# Side-chain requirements at the binding site of a cupin

The site on this cupin type-2 domain-containing protein posed a problem of mixed chemistry. Its strands and loops placed aromatic and aliphatic side chains among amides and charged groups, so a partner had to cover nonpolar surface while compensating the polar atoms it removed from water. The partner here was a helical minibinder of 69 residues.

Target sequence: MAKNEEEVKNSPFGFGESNDAFAKYFTGESYLNPLANKANCNIANVNFKPGCINNWHEHTVPQILICVAGKGWVQEEGKPAHKMTPGDVNVVAPNTKHWHGAAKDSWFAHLSVMADTDKAKTTWYEPVDPDYYDSLK

Starting binder sequence: SEEAEELIRAVSEGRYVEIAFRLVKIAEAAGKDITQLTQEEIKEVLRKRFPGNEELIDELARIQAFFQQ

A model of the two together, with the target as the first chain:
Amino acid sequence: MAKNEEEVKNSPFGFGESNDAFAKYFTGESYLNPLANKANCNIANVNFKPGCINNWHEHTVPQILICVAGKGWVQEEGKPAHKMTPGDVNVVAPNTKHWHGAAKDSWFAHLSVMADTDKAKTTWYEPVDPDYYDSLK
Amino acid sequence: SEEAEELIRAVSEGRYVEIAFRLVKIAEAAGKDITQLTQEEIKEVLRKRFPGNEELIDELARIQAFFQQ
């Protein structure tokens, strides 16, 4: 049974709509709720079904991930994955190859906060190794 | 154009997820993967599609920030 569905779906940051524009770079289903796009700063709430993760990728600007509900993972290249639970903040430095998404057994919601958005570019890479992902607890 | 008028309405109503999907299609028609473009590169694509619509182009390009997932 998947954990934390109601916590994610009913969070104060909103569930949003299917993230179809990015389906090519995600395994599983996610939902995007835009919150703010002003002052060269972008904020969105991103909601992940259990098992949903994005491909390895990087941004030319920092990305701040704030877990607001559920349970997920973030991993930077060359480091072990780190679990995220509500209240956890992870700052991904510019040009850092990483991925993030839900745990296999839980929904996951995070705010994405991006600064310097007029300079931002994303490069997408390969999917995460499914055996590695399946090993995460 | 009718497409531009629909997009102007979507921007005014804050329908950013719908706009993102439409932008994906516009970029694909130009042979581009919009999820990997900068705002300036998106403007270049949009200027070809909506010549003279600079305010709309600027608004649509700023939506790029939601592609940074």

Every structure and binding verdict below came from computation, not experiment. Each candidate was made from the incumbent, the best design so far, and compared with it. Mutations always refer to the binder.

## The binder loop and helix 4

The loop mutation p.Thr35Ser was predicted to be tolerated, leaving the starting design as incumbent. Serine lay against target Phe22 as threonine had, suggesting that the methyl group was dispensable.

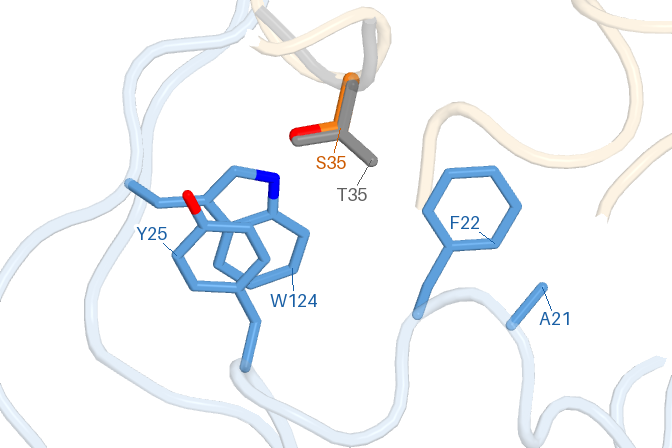
The p.Thr35Ser site near target Phe22 and Tyr25, with the old side chain gray, the new one orange and target residues blue. Only one of the repeated predictions is pictured each time, with dashes for its possible hydrogen bonds; a bond that most other predictions lack is treated as absent in the text.

Combining p.Gln36Ile, p.Ala65Thr and p.Phe66Trp gave a far poorer predicted binder. Binder Gln36 had hydrogen-bonded to target Tyr25 and Trp124, while Ala65 had met target Asn42 and Thr117, and Phe66 had covered target Pro34, Asn37, Asn42 and Ala44. The candidate could not be placed reliably on the target, and no single mutation could be blamed.

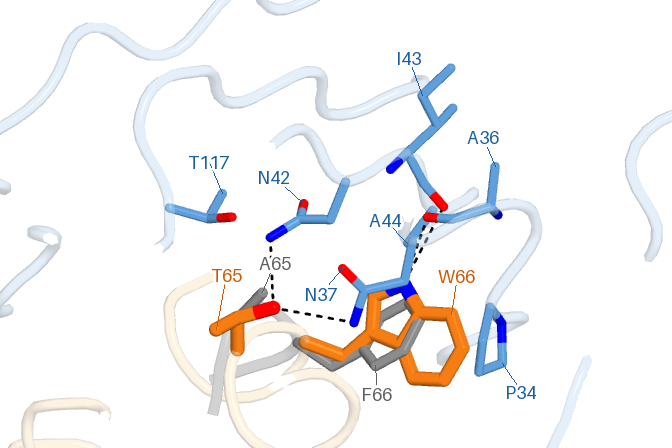
The p.Phe66Trp and p.Ala65Thr sites near target Pro34, Asn37, Asn42 and Thr117.

## Helix 2 beside target Ala21

In helix 2, p.Ala20Gly was predicted to be damaging. Alanine had made no persistent target contact, and glycine only grazed target Ala21. Elsewhere, binder Val17 left target Pro34 and binder Gln36 released target Trp124, so the effect may have been indirect.

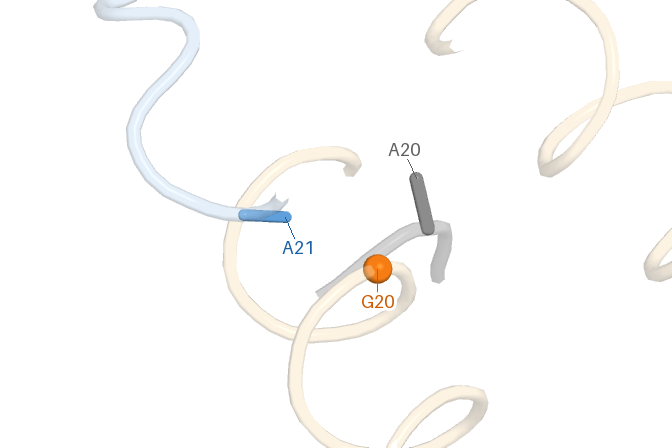
The p.Ala20Gly site beside target Ala21.

The candidate carrying p.Val24Leu was also a poorer predicted binder. Leucine rested against target Ala21, which valine had scarcely reached, but binder Gln36 and Gln64 lost hydrogen bonds to the target backbone. The longer side chain perhaps gained local contact by shifting the binder.

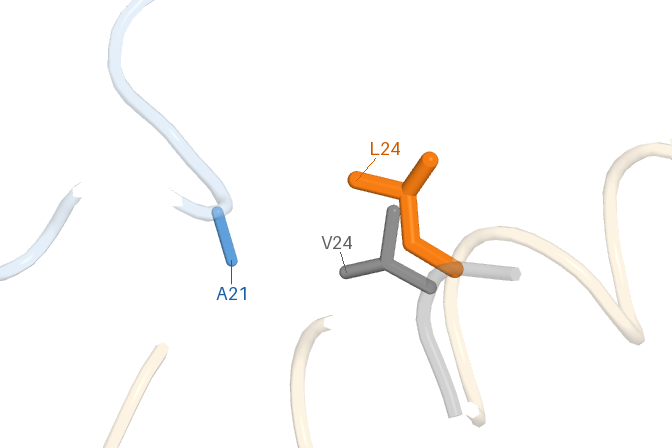
The p.Val24Leu site beside target Ala21.

## The loop and the C-terminus

Reversing a charge with p.Asp33Lys was predicted to be severely damaging. Aspartate had hydrogen-bonded to target Tyr25, whereas the lysine variant had no dependable bound arrangement. Repulsion from nearby target Lys24 was a plausible cause.

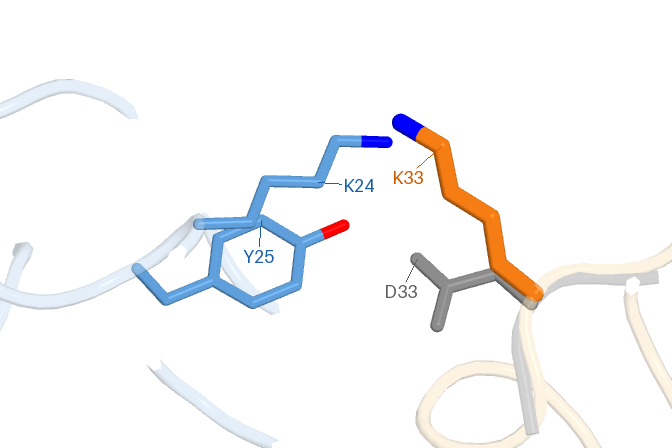
The p.Asp33Lys variant laid onto the earlier design's pose, near target Lys24 and Tyr25.

At the C-terminus, p.Gln69Phe produced a poorer predicted binder. Glutamine had hydrogen-bonded to target Asn19 and, through its backbone, to Asn54 and His100. The ring reached target Phe26, Leu32, Val46 and Trp124, but the backbone bonds moved to target His57, His59 and Gln63. Binder Gln36 also lost its hydrogen bonds, and the added nonpolar contact apparently did not repay the rearrangement.

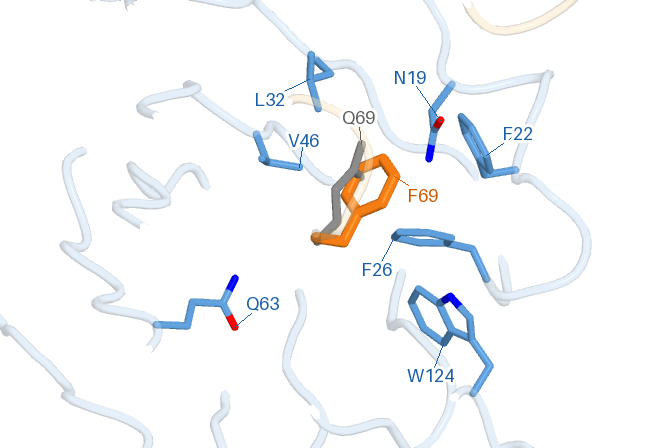
The p.Gln69Phe site among target Asn19, Phe22, Phe26, Leu32, Val46 and Trp124.

The mutation p.Leu37Met was predicted to be tolerated and was not retained. Both side chains merely brushed target Ala120, and a new salt bridge between binder Glu41 and target Lys121 brought no evident net benefit.

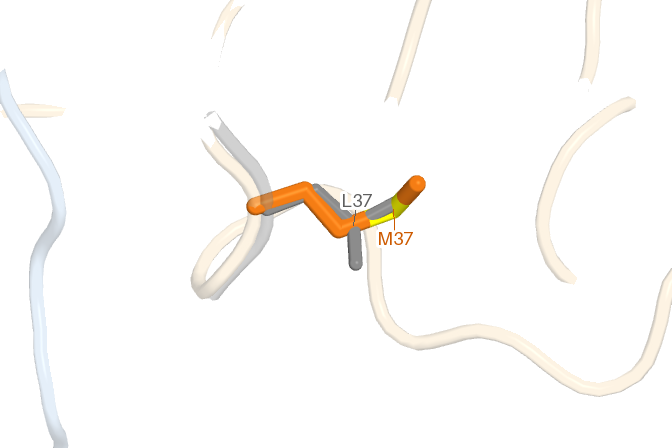
The p.Leu37Met site, with no target residue close enough to be drawn.

## Contacts across the helices, loop and tail

Together, p.Val17Lys, p.Thr35Ser and p.Ala65Leu were predicted to be advantageous, and this candidate became the incumbent. Binder Val17 had touched target Glu17 and Pro34. Lysine kept the Glu17 contact, hydrogen-bonded to target Ser18 and formed a salt bridge with Asp20, complementing this acidic loop. Binder Ser35 stayed on target Phe22 and added a hydrogen bond to Tyr25. Binder Leu65 extended beyond alanine's partners, target Asn42 and Thr117, to the nonpolar Met114 and Ala120.

Since serine alone had been neutral, lysine and leucine were the likelier contributors, although neither was tested separately.

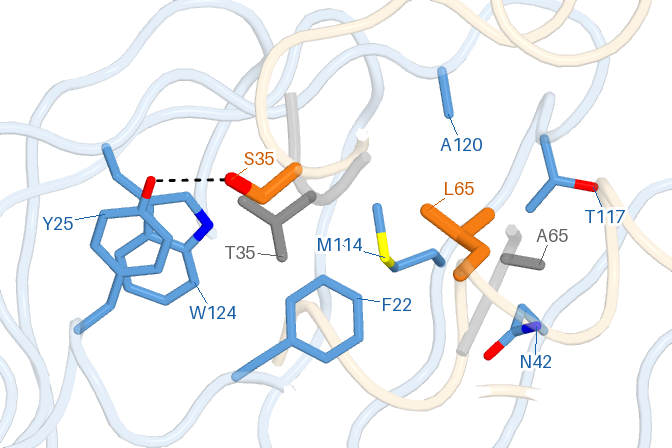
The p.Ala65Leu and p.Thr35Ser sites with target Phe22, Tyr25, Asn42, Met114, Thr117 and Ala120.

Against this incumbent, p.Gln68Phe yielded a much poorer predicted binder. Glutamine had lain against target Phe22 and Thr122 and hydrogen-bonded to Trp124. Phenylalanine sat instead by target Met114 and Ala120, and binder Gln39 lost its backbone bond to the latter. A bulky ring unable to reproduce the amide's hydrogen bond probably displaced the tail.

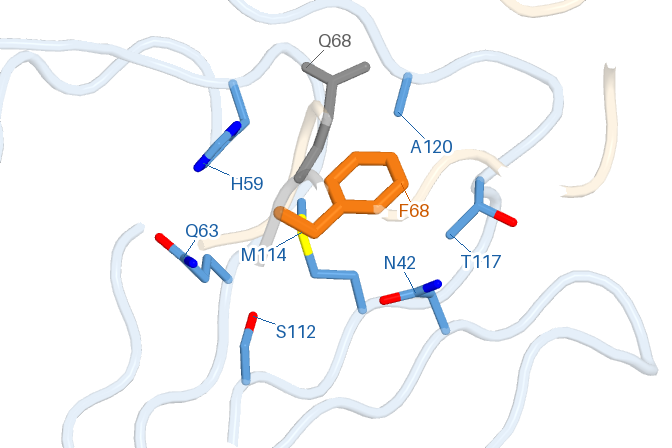
The p.Gln68Phe site near target Ser112, Met114 and Ala120, with the old binder laid onto the new pose.

With p.Phe66Leu, predicted binding was essentially unchanged, and the incumbent stood. Leucine preserved the ring's contacts with target Pro34, Asn37 and Asn42 while giving up Ala36 and Ile43. An aliphatic group therefore seemed sufficient here.

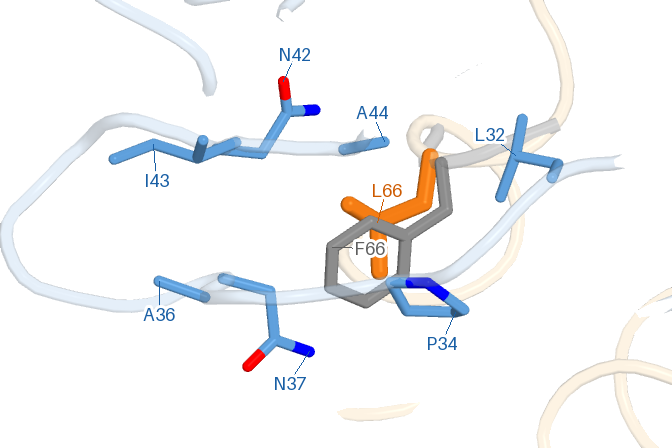
The p.Phe66Leu site against target Pro34, Ala36, Asn37, Asn42 and Ile43.

The combination of p.Asp33Trp, p.Gln36Met and p.Gln68Leu was predicted to be highly damaging. In the incumbent, Asp33 had formed a salt bridge with target Lys24, Asp33 and Gln36 had hydrogen-bonded to target Tyr25, and Gln68 to target Trp124. Tryptophan simply leaned on target Lys24, methionine skimmed target Lys121, and leucine touched target Thr122. The collective loss of polar bonds was a likely cause, though it could not be apportioned.

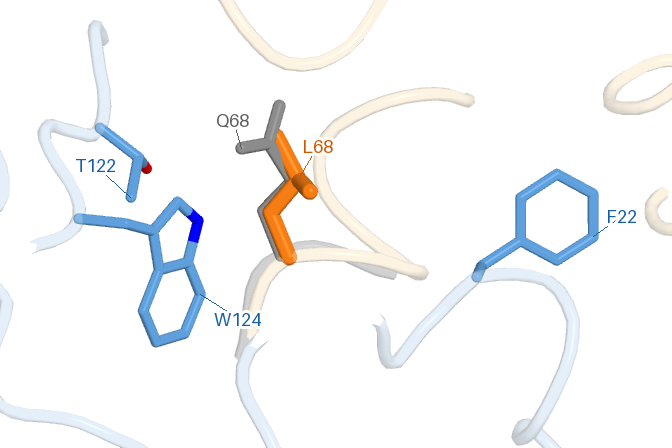
The p.Gln68Leu site beside target Phe22, Thr122 and Trp124.

The terminal mutation p.Gln69Tyr was predicted to be tolerated, without displacing the incumbent. Tyrosine exchanged glutamine's hydrogen bonds to target Asn42, Gln63 and Ser112 for bonds to Asn19 and Ser30, and lay among target Phe26, Leu32, Val46 and Phe48. Unlike phenylalanine, it preserved the backbone bonds to target Asn54 and His100. Its hydroxyl may have made the ring acceptable, although the two aromatics were tried in different incumbents.

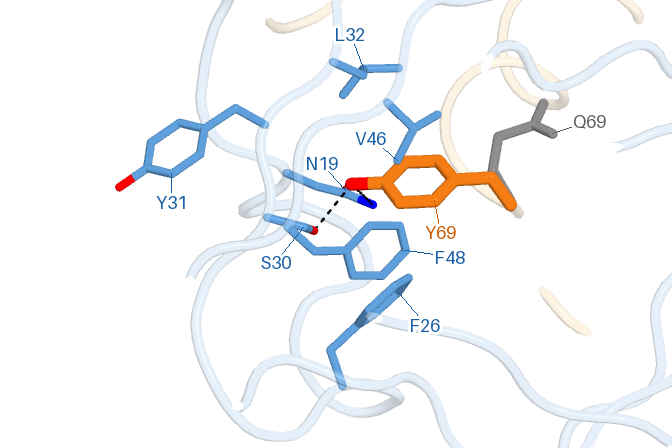
The p.Gln69Tyr site among target Asn19, Phe26, Ser30, Leu32, Val46 and Phe48.

## Helix 2 and the adjoining loop

Introducing p.Tyr16Ile made the design a poorer predicted binder. Both residues contacted target Pro34, but binder Glu59 and Arg62 lost hydrogen bonds to target Asn37, and Glu59 lost its salt bridge to target Lys38. Aromatic faces often stack well on proline, which may have favored tyrosine.

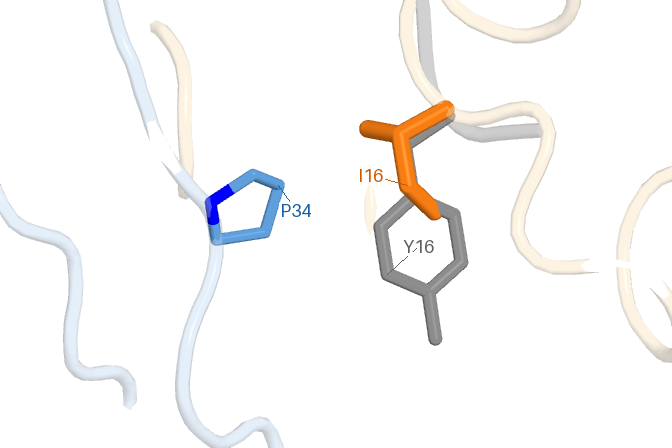
The p.Tyr16Ile site against target Pro34.

A candidate bearing p.Ala20Gly, p.Ser35Ala and p.Gln36Lys was a comparable predicted binder and was not carried forward. Glycine remained at the margin of target Ala21, alanine kept serine's packing against target Phe22 and Tyr25, and lysine hardly reached target Lys121. The loop's hydrogen bonds to target Tyr25 disappeared, implying that they were either dispensable or offset by another change.

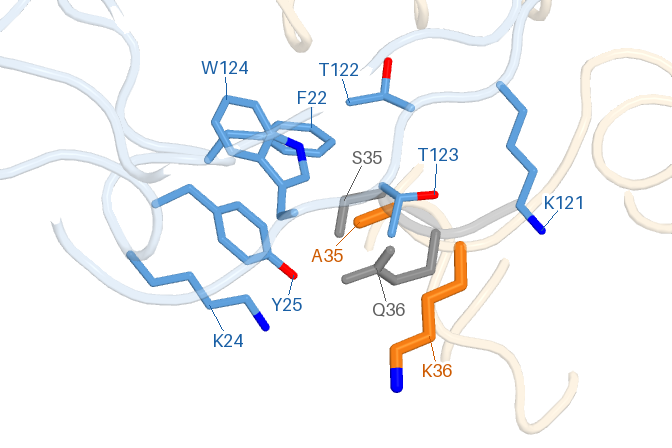
The p.Ser35Ala and p.Gln36Lys sites near target Phe22, Tyr25, Lys121 and Trp124.

The mutation p.Phe21Glu was predicted to be advantageous and entered the incumbent. Phenylalanine had rested on target Asp20 and Ala21. Glutamate kept the Ala21 contact but brought its negative charge close to that of Asp20, normally an unfavorable arrangement. Binder Phe67 gained contact with target Asn19, while binder Asp33 lost its bonds to target Lys24 and Tyr25. These contacts did not explain the improvement.

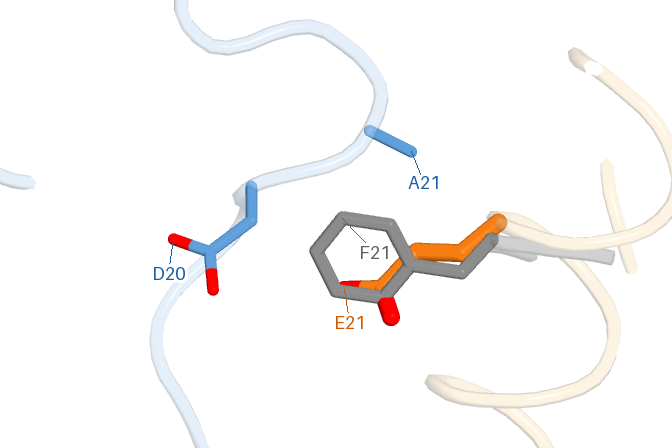
The p.Phe21Glu site beside target Asp20 and Ala21.

Applied to this incumbent, p.Ala20Gly gave a better predicted binder and was retained. Like alanine, glycine made only glancing contact with target Ala21, but binder Asp33 recovered its salt bridge to target Lys24, and binder Gln36 its backbone bond to target Lys121. The same mutation had been predicted to be damaging in the starting design and tolerated in combination. Its effect thus appeared to depend on the surrounding sequence, perhaps through small adjustments of helix 2.

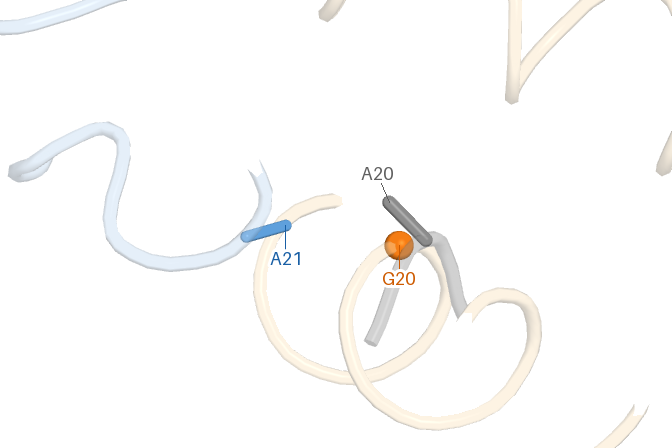
The p.Ala20Gly site facing target Ala21.

In the loop, p.Ile34Lys was predicted to be strongly damaging. Isoleucine had only brushed target Phe22, and lysine found no lasting partner. Binder Asp33, Leu65 and Phe67 lost interactions with target Lys24, Met114 and Asn19, respectively. Such dispersed losses suggested that isoleucine supported the binder's own shape.

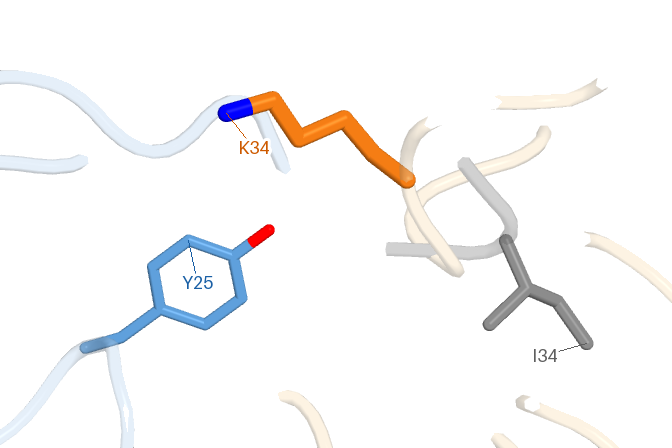
The p.Ile34Lys site near target Tyr25, with the old binder laid onto the new pose.

## The interface as a whole

The best design carried p.Val17Lys, p.Ala20Gly, p.Phe21Glu, p.Thr35Ser and p.Ala65Leu. It was a far better predicted binder than the starting design, and its interface was modelled with confidence.

Final binder sequence: SEEAEELIRAVSEGRYKEIGERLVKIAEAAGKDISQLTQEEIKEVLRKRFPGNEELIDELARIQLFFQQ

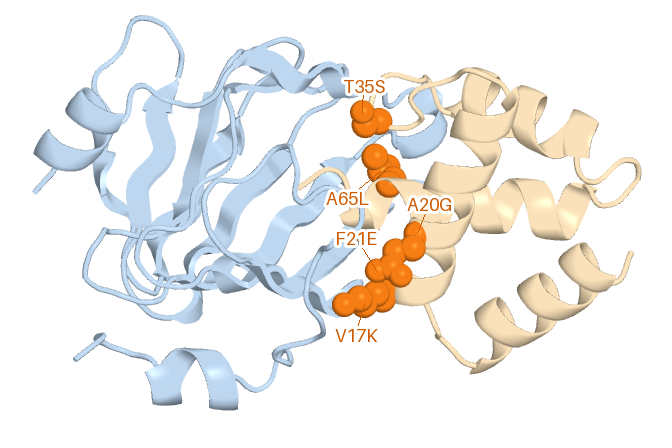
The final complex, with the target pale blue, the binder pale orange and side chains that differ from the start as orange spheres.

The predictions favored nonpolar contacts bordered by well-placed polar groups. Binder Tyr16 and either phenylalanine or leucine at position 66 covered target Pro34. Binder Leu65 reached target Met114 and binder Lys17 paired with target Asp20, although these two were favored only as part of a combination. A small residue at binder position 35 suited target Phe22 and Tyr25, and aspartate at 33 suited target Lys24. In the tail, the models favored Gln68 beside target Trp124 and a hydrogen-bonding residue, glutamine or tyrosine, at 69. Binder Glu21 helped for unclear reasons, and Gly20 showed a benefit only in the design that already carried the other retained mutations.

The predictions argued against lysine at binder positions 33 and 34, phenylalanine at 68 and 69, isoleucine at 16 and leucine at 24. They also disfavored making positions 33, 36 and 68 hydrophobic together, which sacrificed polar bonds in both the loop and the tail.